Target, gluconolactonase from Caulobacter: MFGDPLSLPVKPQAGDLWVAATMVTDDKLKLGLSRILLLGPDLQIKAALHTGDFGMVSGLAVNPRTGELNALDPFARNVTRIDAEGLRVPGQASLLPGRGLGSMVFLPDGGALAGEHLSGQAPPFTGEGRLVRFDADGRVTRFYRPEYHGGVMGFLGVTHLTVLSDGKTVAYVSETGHTVYRYDIEADAQLSPLYVRTDPPGMVFGIAATPNDDVLVSCGNEVRRVAQDGSVLRTYAVPEGRGWSFLRVTDDGAHFWAGDFFSGQLAKIALDSGELVASVKLDIPFGVTSIVEAKVA

Starting minibinder: MDYDEIYELFEDIAINHHEVLFGDLLEEYIEELEELLGDIPEFKPLIEKAKELAKKGDHWNAHKTIYKIFEIYWENYYEPYLESQ

The predicted pose of the binder on its target:
């Protein structure tokens, strides 16, 4: 298990990466001390911050205007914020008290959109998963009630989302489902699904939009690139592993990060060539769930 | 019948869904379900269906079949048990 010799705050620098890396202490539940790592561009750990929650950090989002990191823990139903100096922002821990938020994306107007992530633990193992819209001051301005799969055990609701270049079309998944859905937040309307995984049927877990509005979809042992007409344009190989899940397209639009939830591996892959350009294994099985580039304000 | 033990197994399956769908826990969970429920006629054919789907590598539909087993268990066994407490 990682010691935390760099637990003191460290100012993020250009090229640094935030990584959600919960310290699992309950092997049965796969939950523990929620934790965020700061990695340098050499993929070495520069700092570790424990959020103070028992749960799992599932999503990270950096506010492009302020550099503020949002670390979402849907199990603890909290959001931890870290400013551009690497310091925890005191005060309100949850943007929507009592509800779990699992993923977040910032919108062109400076606001944000987050997905409600439900654990599906209590019968009927169903529940509403809303899209929640926030203004630039972090105030809730709107709720949307998008379609979700329901009726399958596991994490329900809107577990992962991305927004397309038009700033209004949201692609999202419920991670236990096999469908990538679409929603128009300006029209307040469900759109036809982007992609239904049927050959073979299986979970679609992480998603990320490319600059030209393809959507990357992680499938456990590979990543599929899906065009807006639903066609699979290509498949990307990932390193050996069975839980390749979360995805993030780099700010320069040339690469993507993928992570293997089971092993704690991270891989950086070129969007055009499929070349593996960097990798690390953090030796944190079942705890590594998201990555995002630090923004130096 | 140990109602709480069976319910806890379904909770485990829900928590570990990605090891069921992507990994290698599917067959172990089906075996545990068979040990606990396999002699009950309304579960037996569903457990056999989940086993056949798992053999074919159809983890998604096996998981959906396990959910049908849970729905029957909840409605016909566990919810009434809780109400009798």
């Amino acid at each position: 298990m990682f010691g935390d010799p760099l637990s003191l705050p460290v100012k993020p620098q250009a090229g640094d990466l935030w990584v959600a890396a919960t310290m699992v202490t309950d092997d049965k539940l796969k939950l523990g001390l929620s934790r965020i790592l700061l990695l340098g561009p050499d993929l070495q750990i520069k700092a570790a911050l424990h959020t103070g929650d028992f749960g799992m950090v599932s999503g990270l989002a950096v506010n492009p205007r302020t550099g503020e990191l949002n670390a979402l823990d849907p199990f603890a139903r909290n959001v931890t914020r870290i400013d551009a100096e690497g310091l925890r922002v005191p005060g309100q821990a949850s943007l929507l008290p009592g509800r779990g938020l699992g993923s977040m994306v910032f919108l062109p107007d400076g606001g944000a959109l987050a997905g409600e992530h439900l654990s599906g633990q209590a019968p009927p193992f169903t529940g509403e998963g809303r899209l929640v819209r926030f203004d630039a001051d972090g105030r809730v301005t709107r709720f949307y009630r998008p379609e979700y799969h329901g009726g399958v055990m596991g994490f329900l609701g809107v577990t992962h989302l991305t927004v397309l270049s038009d700033g209004k079309t949201v692609a999202y998944v419920s991670e236990t489902g096999h469908t990538v859905y679409r929603y128009d937040i300006e029209a307040d309307a469900q759109l036809s699904p982007l992609y239904v995984r049927t050959d073979p049927p299986g979970m679609v877990f992480g998603i990320a939009a490319t600059p030209n509005d393809d959507v990357l979809v992680s499938c456990g042992n590979e990543v599929r690139r899906v065009a807006q007409d639903g066609s699979v344009l290509r498949t990307y190989a990932v390193p050996e592993g069975r839980g390749w899940s979360f995805l993030r397209v780099t700010d320069d639009g040339a690469h993507f990060w993928a992570g293997d939830f089971f092993s704690g591996q991270l891989a950086k892959i070129a969007l055009d060539s499929g070349e593996l350009v960097a990798s690390v294994k953090l030796d944190i099985p079942f705890g590594v769930t998201s990555i995002v580039e630090a923004k130096v304000a | 019948m140990d109602y709480d033990e069976i319910y806890e197994l379904f909770e485990d399956i829900a928590i570990n869904h990605h090891e069921v769908l992507f990994g290698d826990l599917l067959e172990e969970y089906i075996e545990e379900l068979e040990e606990l429920l396999g002699d009950i006629p309304e579960f037996k054919p569903l457990i056999e269906k989940a086993k056949e789907l798992a053999k074919k590598g159809d983890h998604w539909n096996a998981h959906k079949t396990i959910y049908k087993i849970f729905e029957i268990y909840w409605e016909n066994y566990y919810e009434p048990y809780l109400e009798s407490q």

All structures and binding outcomes here are computed predictions, not measurements.

## Candidate 1

Problem: How would binding shift if the starting binder, our first baseline, took on I15->T?

Solution: It is predicted not to shift. In the binder's first helix, isoleucine and threonine both rest against target L29, so the more polar side chain appears to do the same job. The baseline keeps I15.

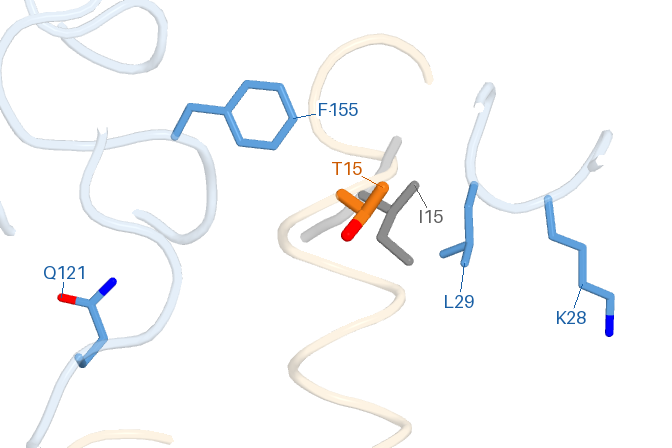
I15->T near target L29 and F155, with the old side chain gray, the new one orange and target residues blue. Throughout, dashed lines are the polar contacts of just the one model drawn; the text follows the consensus of the predictions, so the two can differ.

## Candidate 2

Problem: Can H17->F be regarded as beneficial for engaging the target?

Solution: No, it is predicted to be detrimental. Binder H17, in helix 1, lies against target G154, F155, T176 and M203 and hydrogen-bonds to E175. Phenylalanine is larger and cannot make that bond, which may explain the loss, although the candidate cannot be placed reliably on the target. H17 stays.

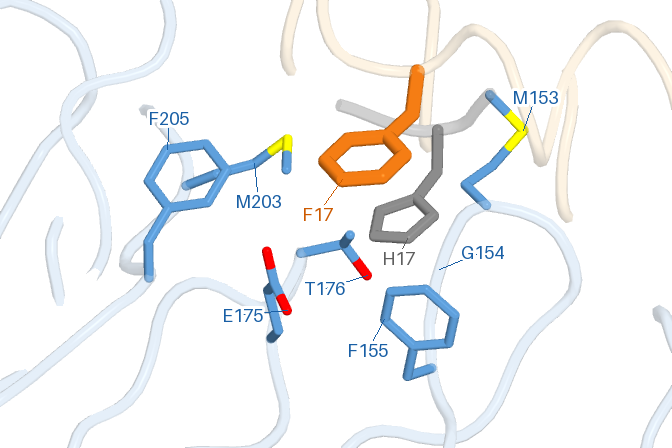
H17->F among target F155, E175, T176 and M203.

## Candidate 3

Problem: Is the effect of F10->P/E19->D on affinity positive, negative or null?

Solution: Negative, by prediction. In binder helix 1, F10 touches target M153, while E19 forms salt bridges with target K30 and R242 and meets F262 and F286. Proline tends to disrupt helices, and aspartate has less reach than glutamate. With two changes and no dependable bound structure, neither can be singled out. Both are dropped.

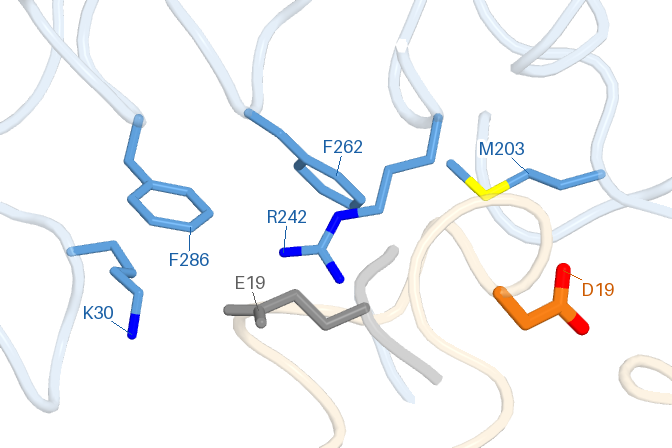
E19->D near target K30 and R242, with the candidate laid onto the baseline's pose.

## Candidate 4

Problem: Does W74->R give the target a stronger partner than the baseline?

Solution: No, an equivalent one is predicted. Binder W74, in helix 4, leans on target P123. Arginine finds no lasting contact, and binder F70 also parts from P123, suggesting that these contacts matter little in this baseline. W74 remains.

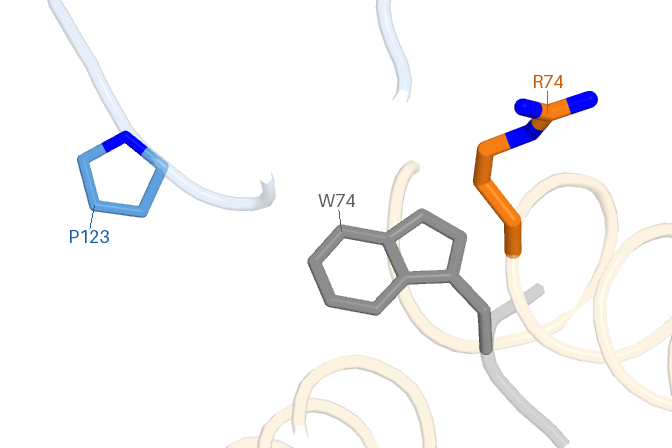
W74->R beside target P123.

## Candidate 5

Problem: What is W60->R likely to do to binding?

Solution: It is expected to diminish it. Binder W60, in helix 4, spreads across target loop residues V152, T176, G177, H178 and P201. A flexible, charged arginine probably cannot replace that broad ring, though its own placement is uncertain. The baseline keeps W60.

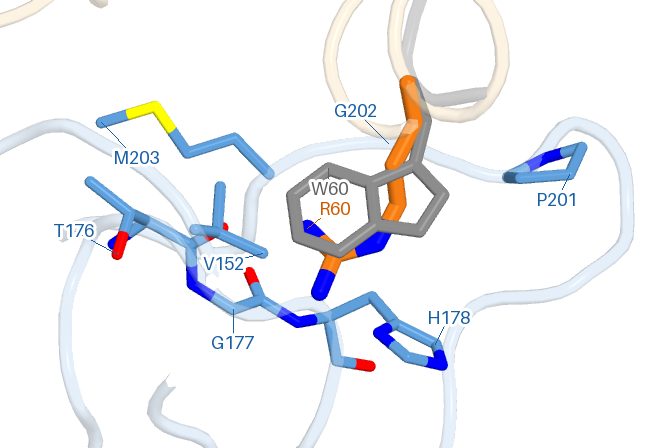
W60->R near target V152, H178 and P201, with the candidate overlaid on the baseline's pose.

## Candidate 6

Problem: How would binding shift if the binder took on E19->H?

Solution: The prediction is essentially no shift. Histidine gives up the salt bridges to target K30 and R242 but still meets F262 and F286. Binder H17 and H18 also lose touch with target M203. The charge pairing seems dispensable, at least while the aromatic contacts survive. E19 stays.

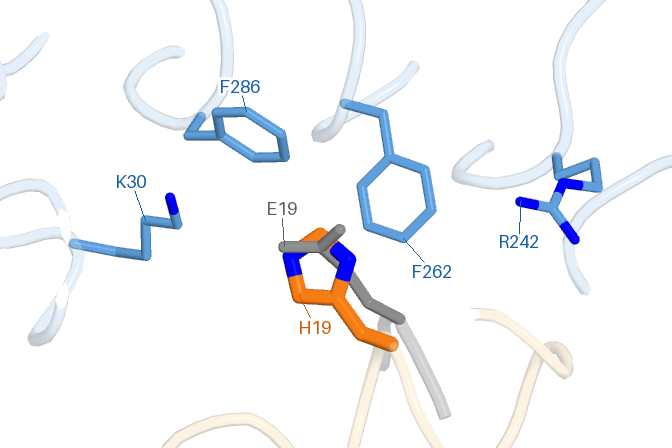
E19->H with target K30, R242, F262 and F286.

## Candidate 7

Problem: Can F70->I be regarded as beneficial for engaging the target?

Solution: No, it is computed to be detrimental. Binder F70, in helix 4, sits against the nonpolar target residues P123, F125 and M153. Isoleucine is also nonpolar, but branches close to the backbone and may fit awkwardly here. No trustworthy pose is available to confirm this, and the substitution is dropped.

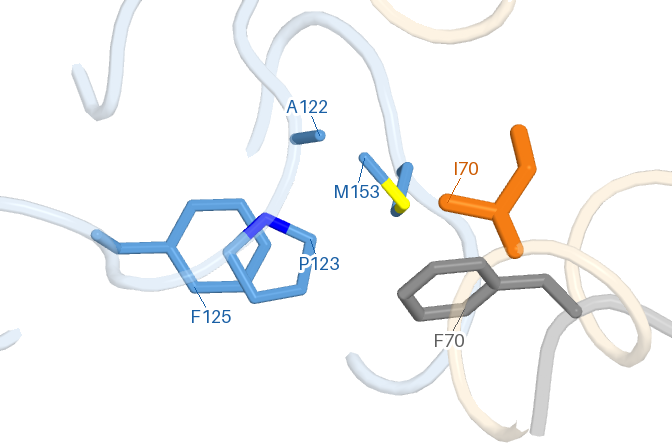
F70->I facing target P123, F125 and M153.

## Candidate 8

Problem: Is the effect of W74->M on affinity positive, negative or null?

Solution: Null, as modelled. Methionine does not hold tryptophan's contact with target P123, while binder Y7 gains a hydrogen bond to that proline's backbone. Again this baseline seems to depend little on position 74, and it goes forward unchanged.

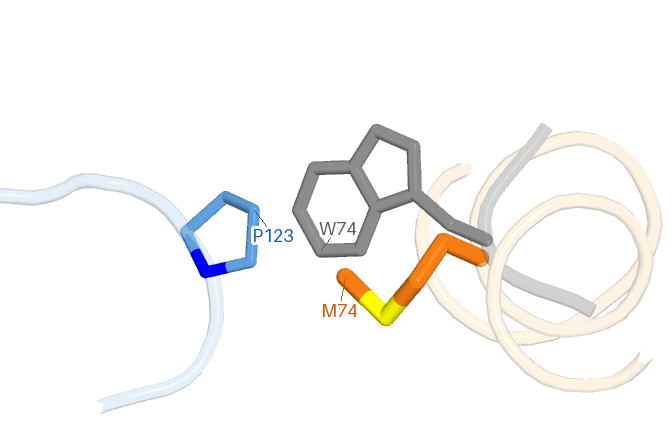
W74->M beside target P123.

## Candidate 9

Problem: Does F70->A give the target a stronger partner than the baseline?

Solution: Yes, a stronger partner is predicted. Alanine loses target F125 but still touches P123 and M153. Binder Y7 gains a hydrogen bond to the backbone of target P123, and binder A14 reaches target G120 and Q121. A small, helix-friendly residue may let the binder settle against this loop in a way that phenylalanine and isoleucine do not. This candidate becomes the baseline.

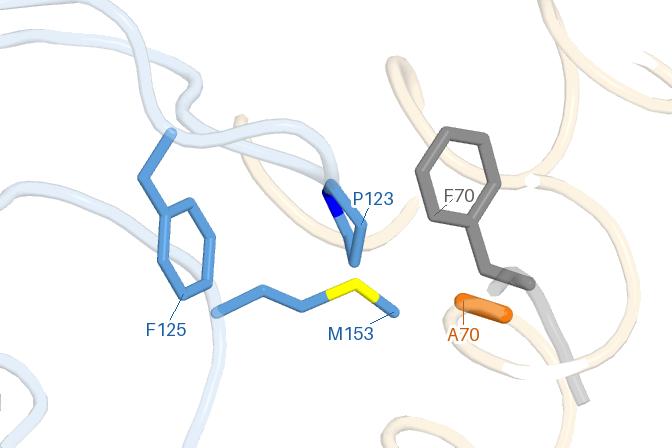
F70->A facing target P123, F125 and M153.

## Candidate 10

Problem: What is W74->L likely to do to binding?

Solution: It is expected to diminish it greatly. In the new baseline, W74 covers both target P123 and P124, and the leucine candidate has no reliable bound arrangement. The tryptophan may matter more now that binder position 70 is small. However, arginine and methionine were tested only alongside F70, so a problem specific to leucine is also possible. W74 stays.

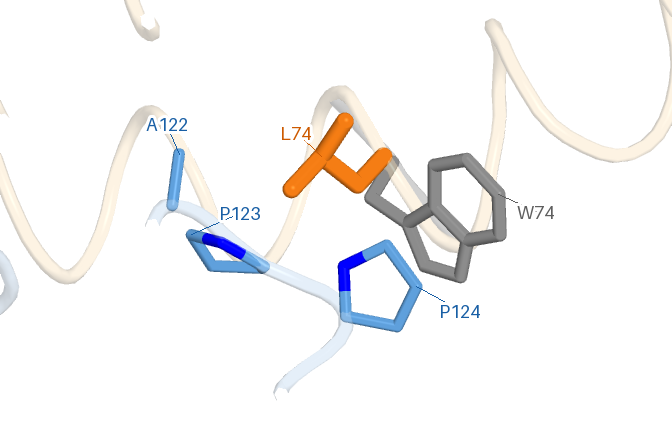
W74->L near target P123 and P124, with the candidate laid onto the baseline's pose.

## Candidate 11

Problem: How would binding shift if the present baseline took on H17->F?

Solution: It is predicted to weaken. Phenylalanine still lies against target G154, F155 and T176, but loses M203 and histidine's hydrogen bonds to E175 and T176. A bulky nonpolar ring seems poorly suited to these polar neighbours, and the substitution is again set aside.

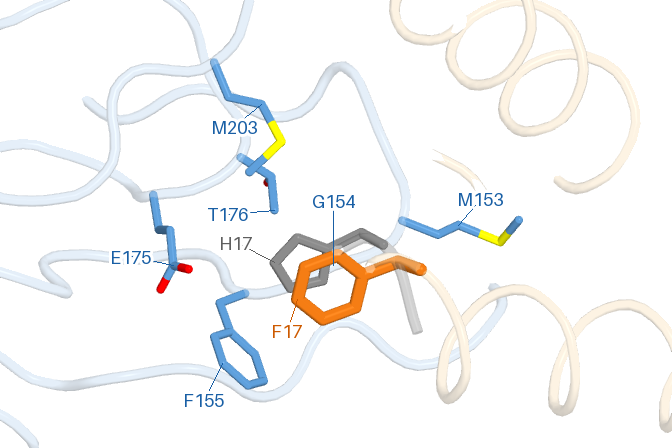
H17->F among target G154, F155, E175 and T176.

## Candidate 12

Problem: Can Y67->T be regarded as beneficial for engaging the target?

Solution: Yes, it is predicted to be beneficial. Binder Y67, in helix 4, contacts target P123, F125, G151, V152 and M153. Threonine retains F125, V152 and M153 and adds a hydrogen bond to the M153 backbone, while binder E71 reaches target F125. These gains apparently outweigh the losses, which include binder Y7 resting on target P123 and binder A14 on target A122. T67 joins the baseline.

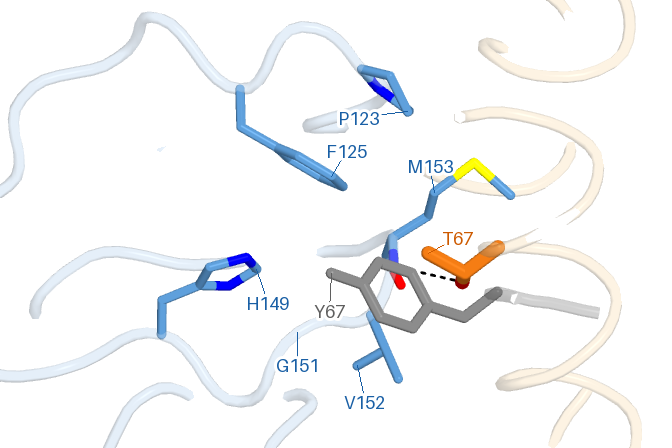
Y67->T against target F125, V152 and M153.

## Candidate 13

Problem: Is the effect of H63->N/I66->W on affinity positive, negative or null?

Solution: Negative, by prediction. In binder helix 4, N63 preserves histidine's hydrogen bond to the backbone of target M153 but no longer presses against V152 and M153. Binder position 66 only grazes M153 with either side chain. The lost packing is a plausible cause, though the added tryptophan cannot be excluded. Neither substitution is kept.

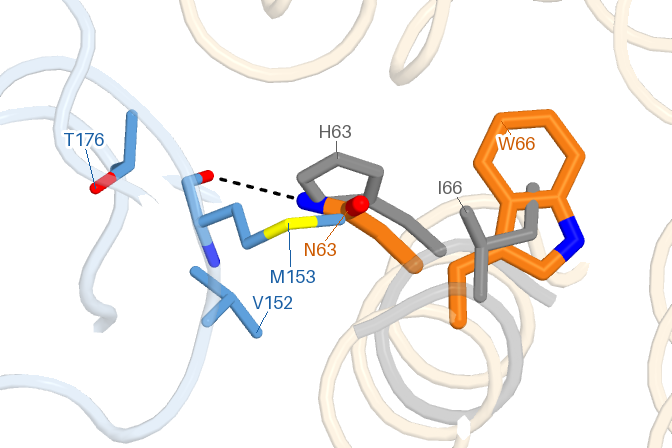
H63->N/I66->W near target V152, M153 and T176.

## Candidate 14

Problem: Does I15->W give the target a stronger partner than the baseline?

Solution: Yes, a stronger one, as modelled. Isoleucine reaches only target L29. Tryptophan keeps that contact, hydrogen-bonds to the L29 backbone and extends to L31, F75, S119, G120 and F155. Its ring seems to fill a largely nonpolar space beyond the reach of isoleucine or threonine, outweighing the loss of contacts from binder D12 and N16 to target K28. W15 enters the baseline.

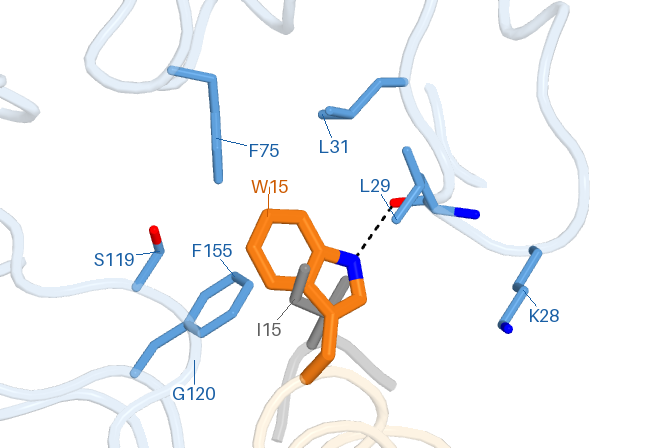
I15->W among target L29, L31, F75 and F155.

## Candidate 15

Problem: What is H17->S/F22->A likely to do to binding?

Solution: It is expected to enhance it. Serine loses histidine's hydrogen bond to target T176 and only brushes the surface. Also in binder helix 1, A22 gives up phenylalanine's contacts with target M203, F205, C219 and G220, keeps F262, and hydrogen-bonds through its backbone to R242. Meanwhile binder H18 gains target F155, and binder L21 gains target T176. Smaller side chains may let the helix seat better, but neither substitution can be credited alone. Both are carried forward.

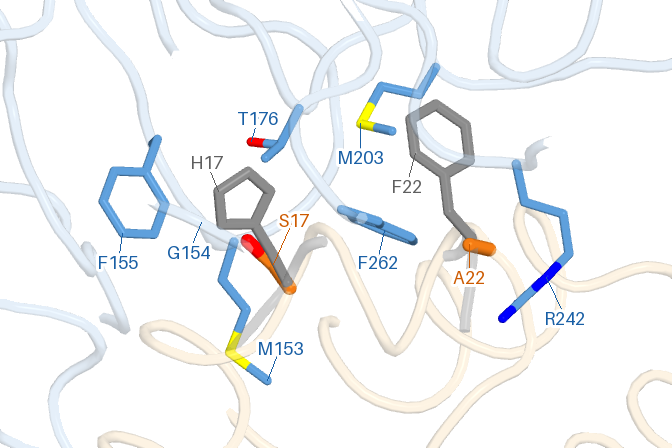
H17->S/F22->A near target F155, T176, R242 and F262.

## Candidate 16

Problem: How would binding shift if the binder took on W15->A?

Solution: It is predicted to weaken. Alanine merely skims target G120 and F155, losing the hydrogen bond to L29 and the ring's broad packing. Binder E19 gains contact with target F262, apparently too little to compensate. The baseline keeps W15.

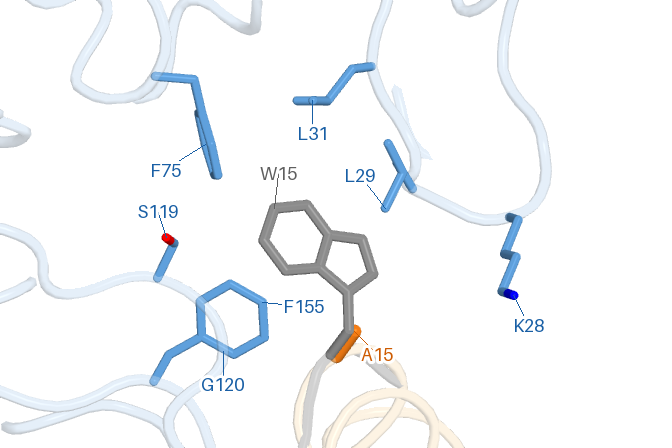
W15->A among target L29, F75, G120 and F155.

## Candidate 17

Problem: Can D24->E be regarded as beneficial for engaging the target?

Solution: No, it is computed to be inconsequential. From this binder loop, either acid forms a salt bridge with target R242, so the extra length seems to add nothing. D24 remains.

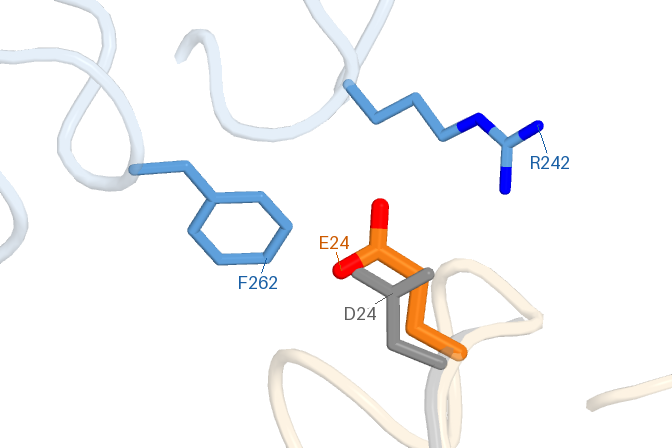
D24->E beside target R242 and F262.

## What the target wants

The best design is candidate 15, which carries I15->W/H17->S/F22->A/Y67->T/F70->A and is predicted to bind far better than the start.

Its sequence: MDYDEIYELFEDIAWNSHEVLAGDLLEEYIEELEELLGDIPEFKPLIEKAKELAKKGDHWNAHKTITKIAEIYWENYYEPYLESQ

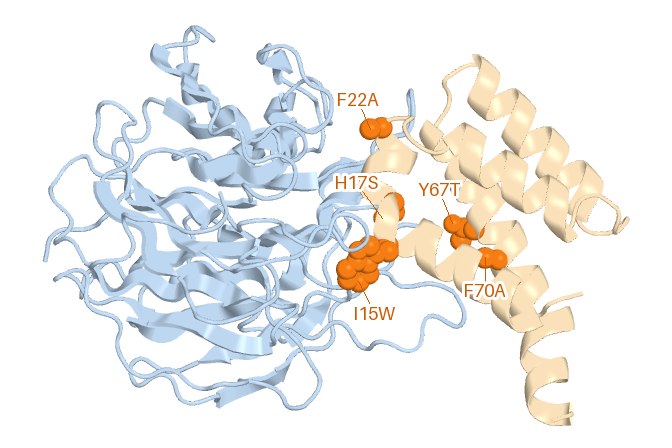
The final complex, with the target pale blue, the binder pale orange and side chains that differ from the start as orange spheres.

The predictions favor a mix of large rings and small side chains along binder helices 1 and 4, set mostly against target loops. Tryptophan is preferred at binder position 15, by target L29, L31 and F75, and at 60, by target V152, H178 and P201. With alanine at 70, binder W74 is also worth keeping over target P123 and P124.

Small residues are favored between these rings: binder A70, T67 with its hydrogen bond to the target M153 backbone, and S17 with A22 as a pair. Binder H63 also holds that backbone, and H18 hydrogen-bonds to target E175, though neither is tested alone. Binder position 19 accepts glutamate or histidine in the starting design, and 24 accepts either acid.

The predictions disfavor phenylalanine at binder position 17, alanine at 15, arginine at 60, isoleucine at 70 and especially leucine at 74 alongside A70, as well as the pairs F10->P/E19->D and H63->N/I66->W.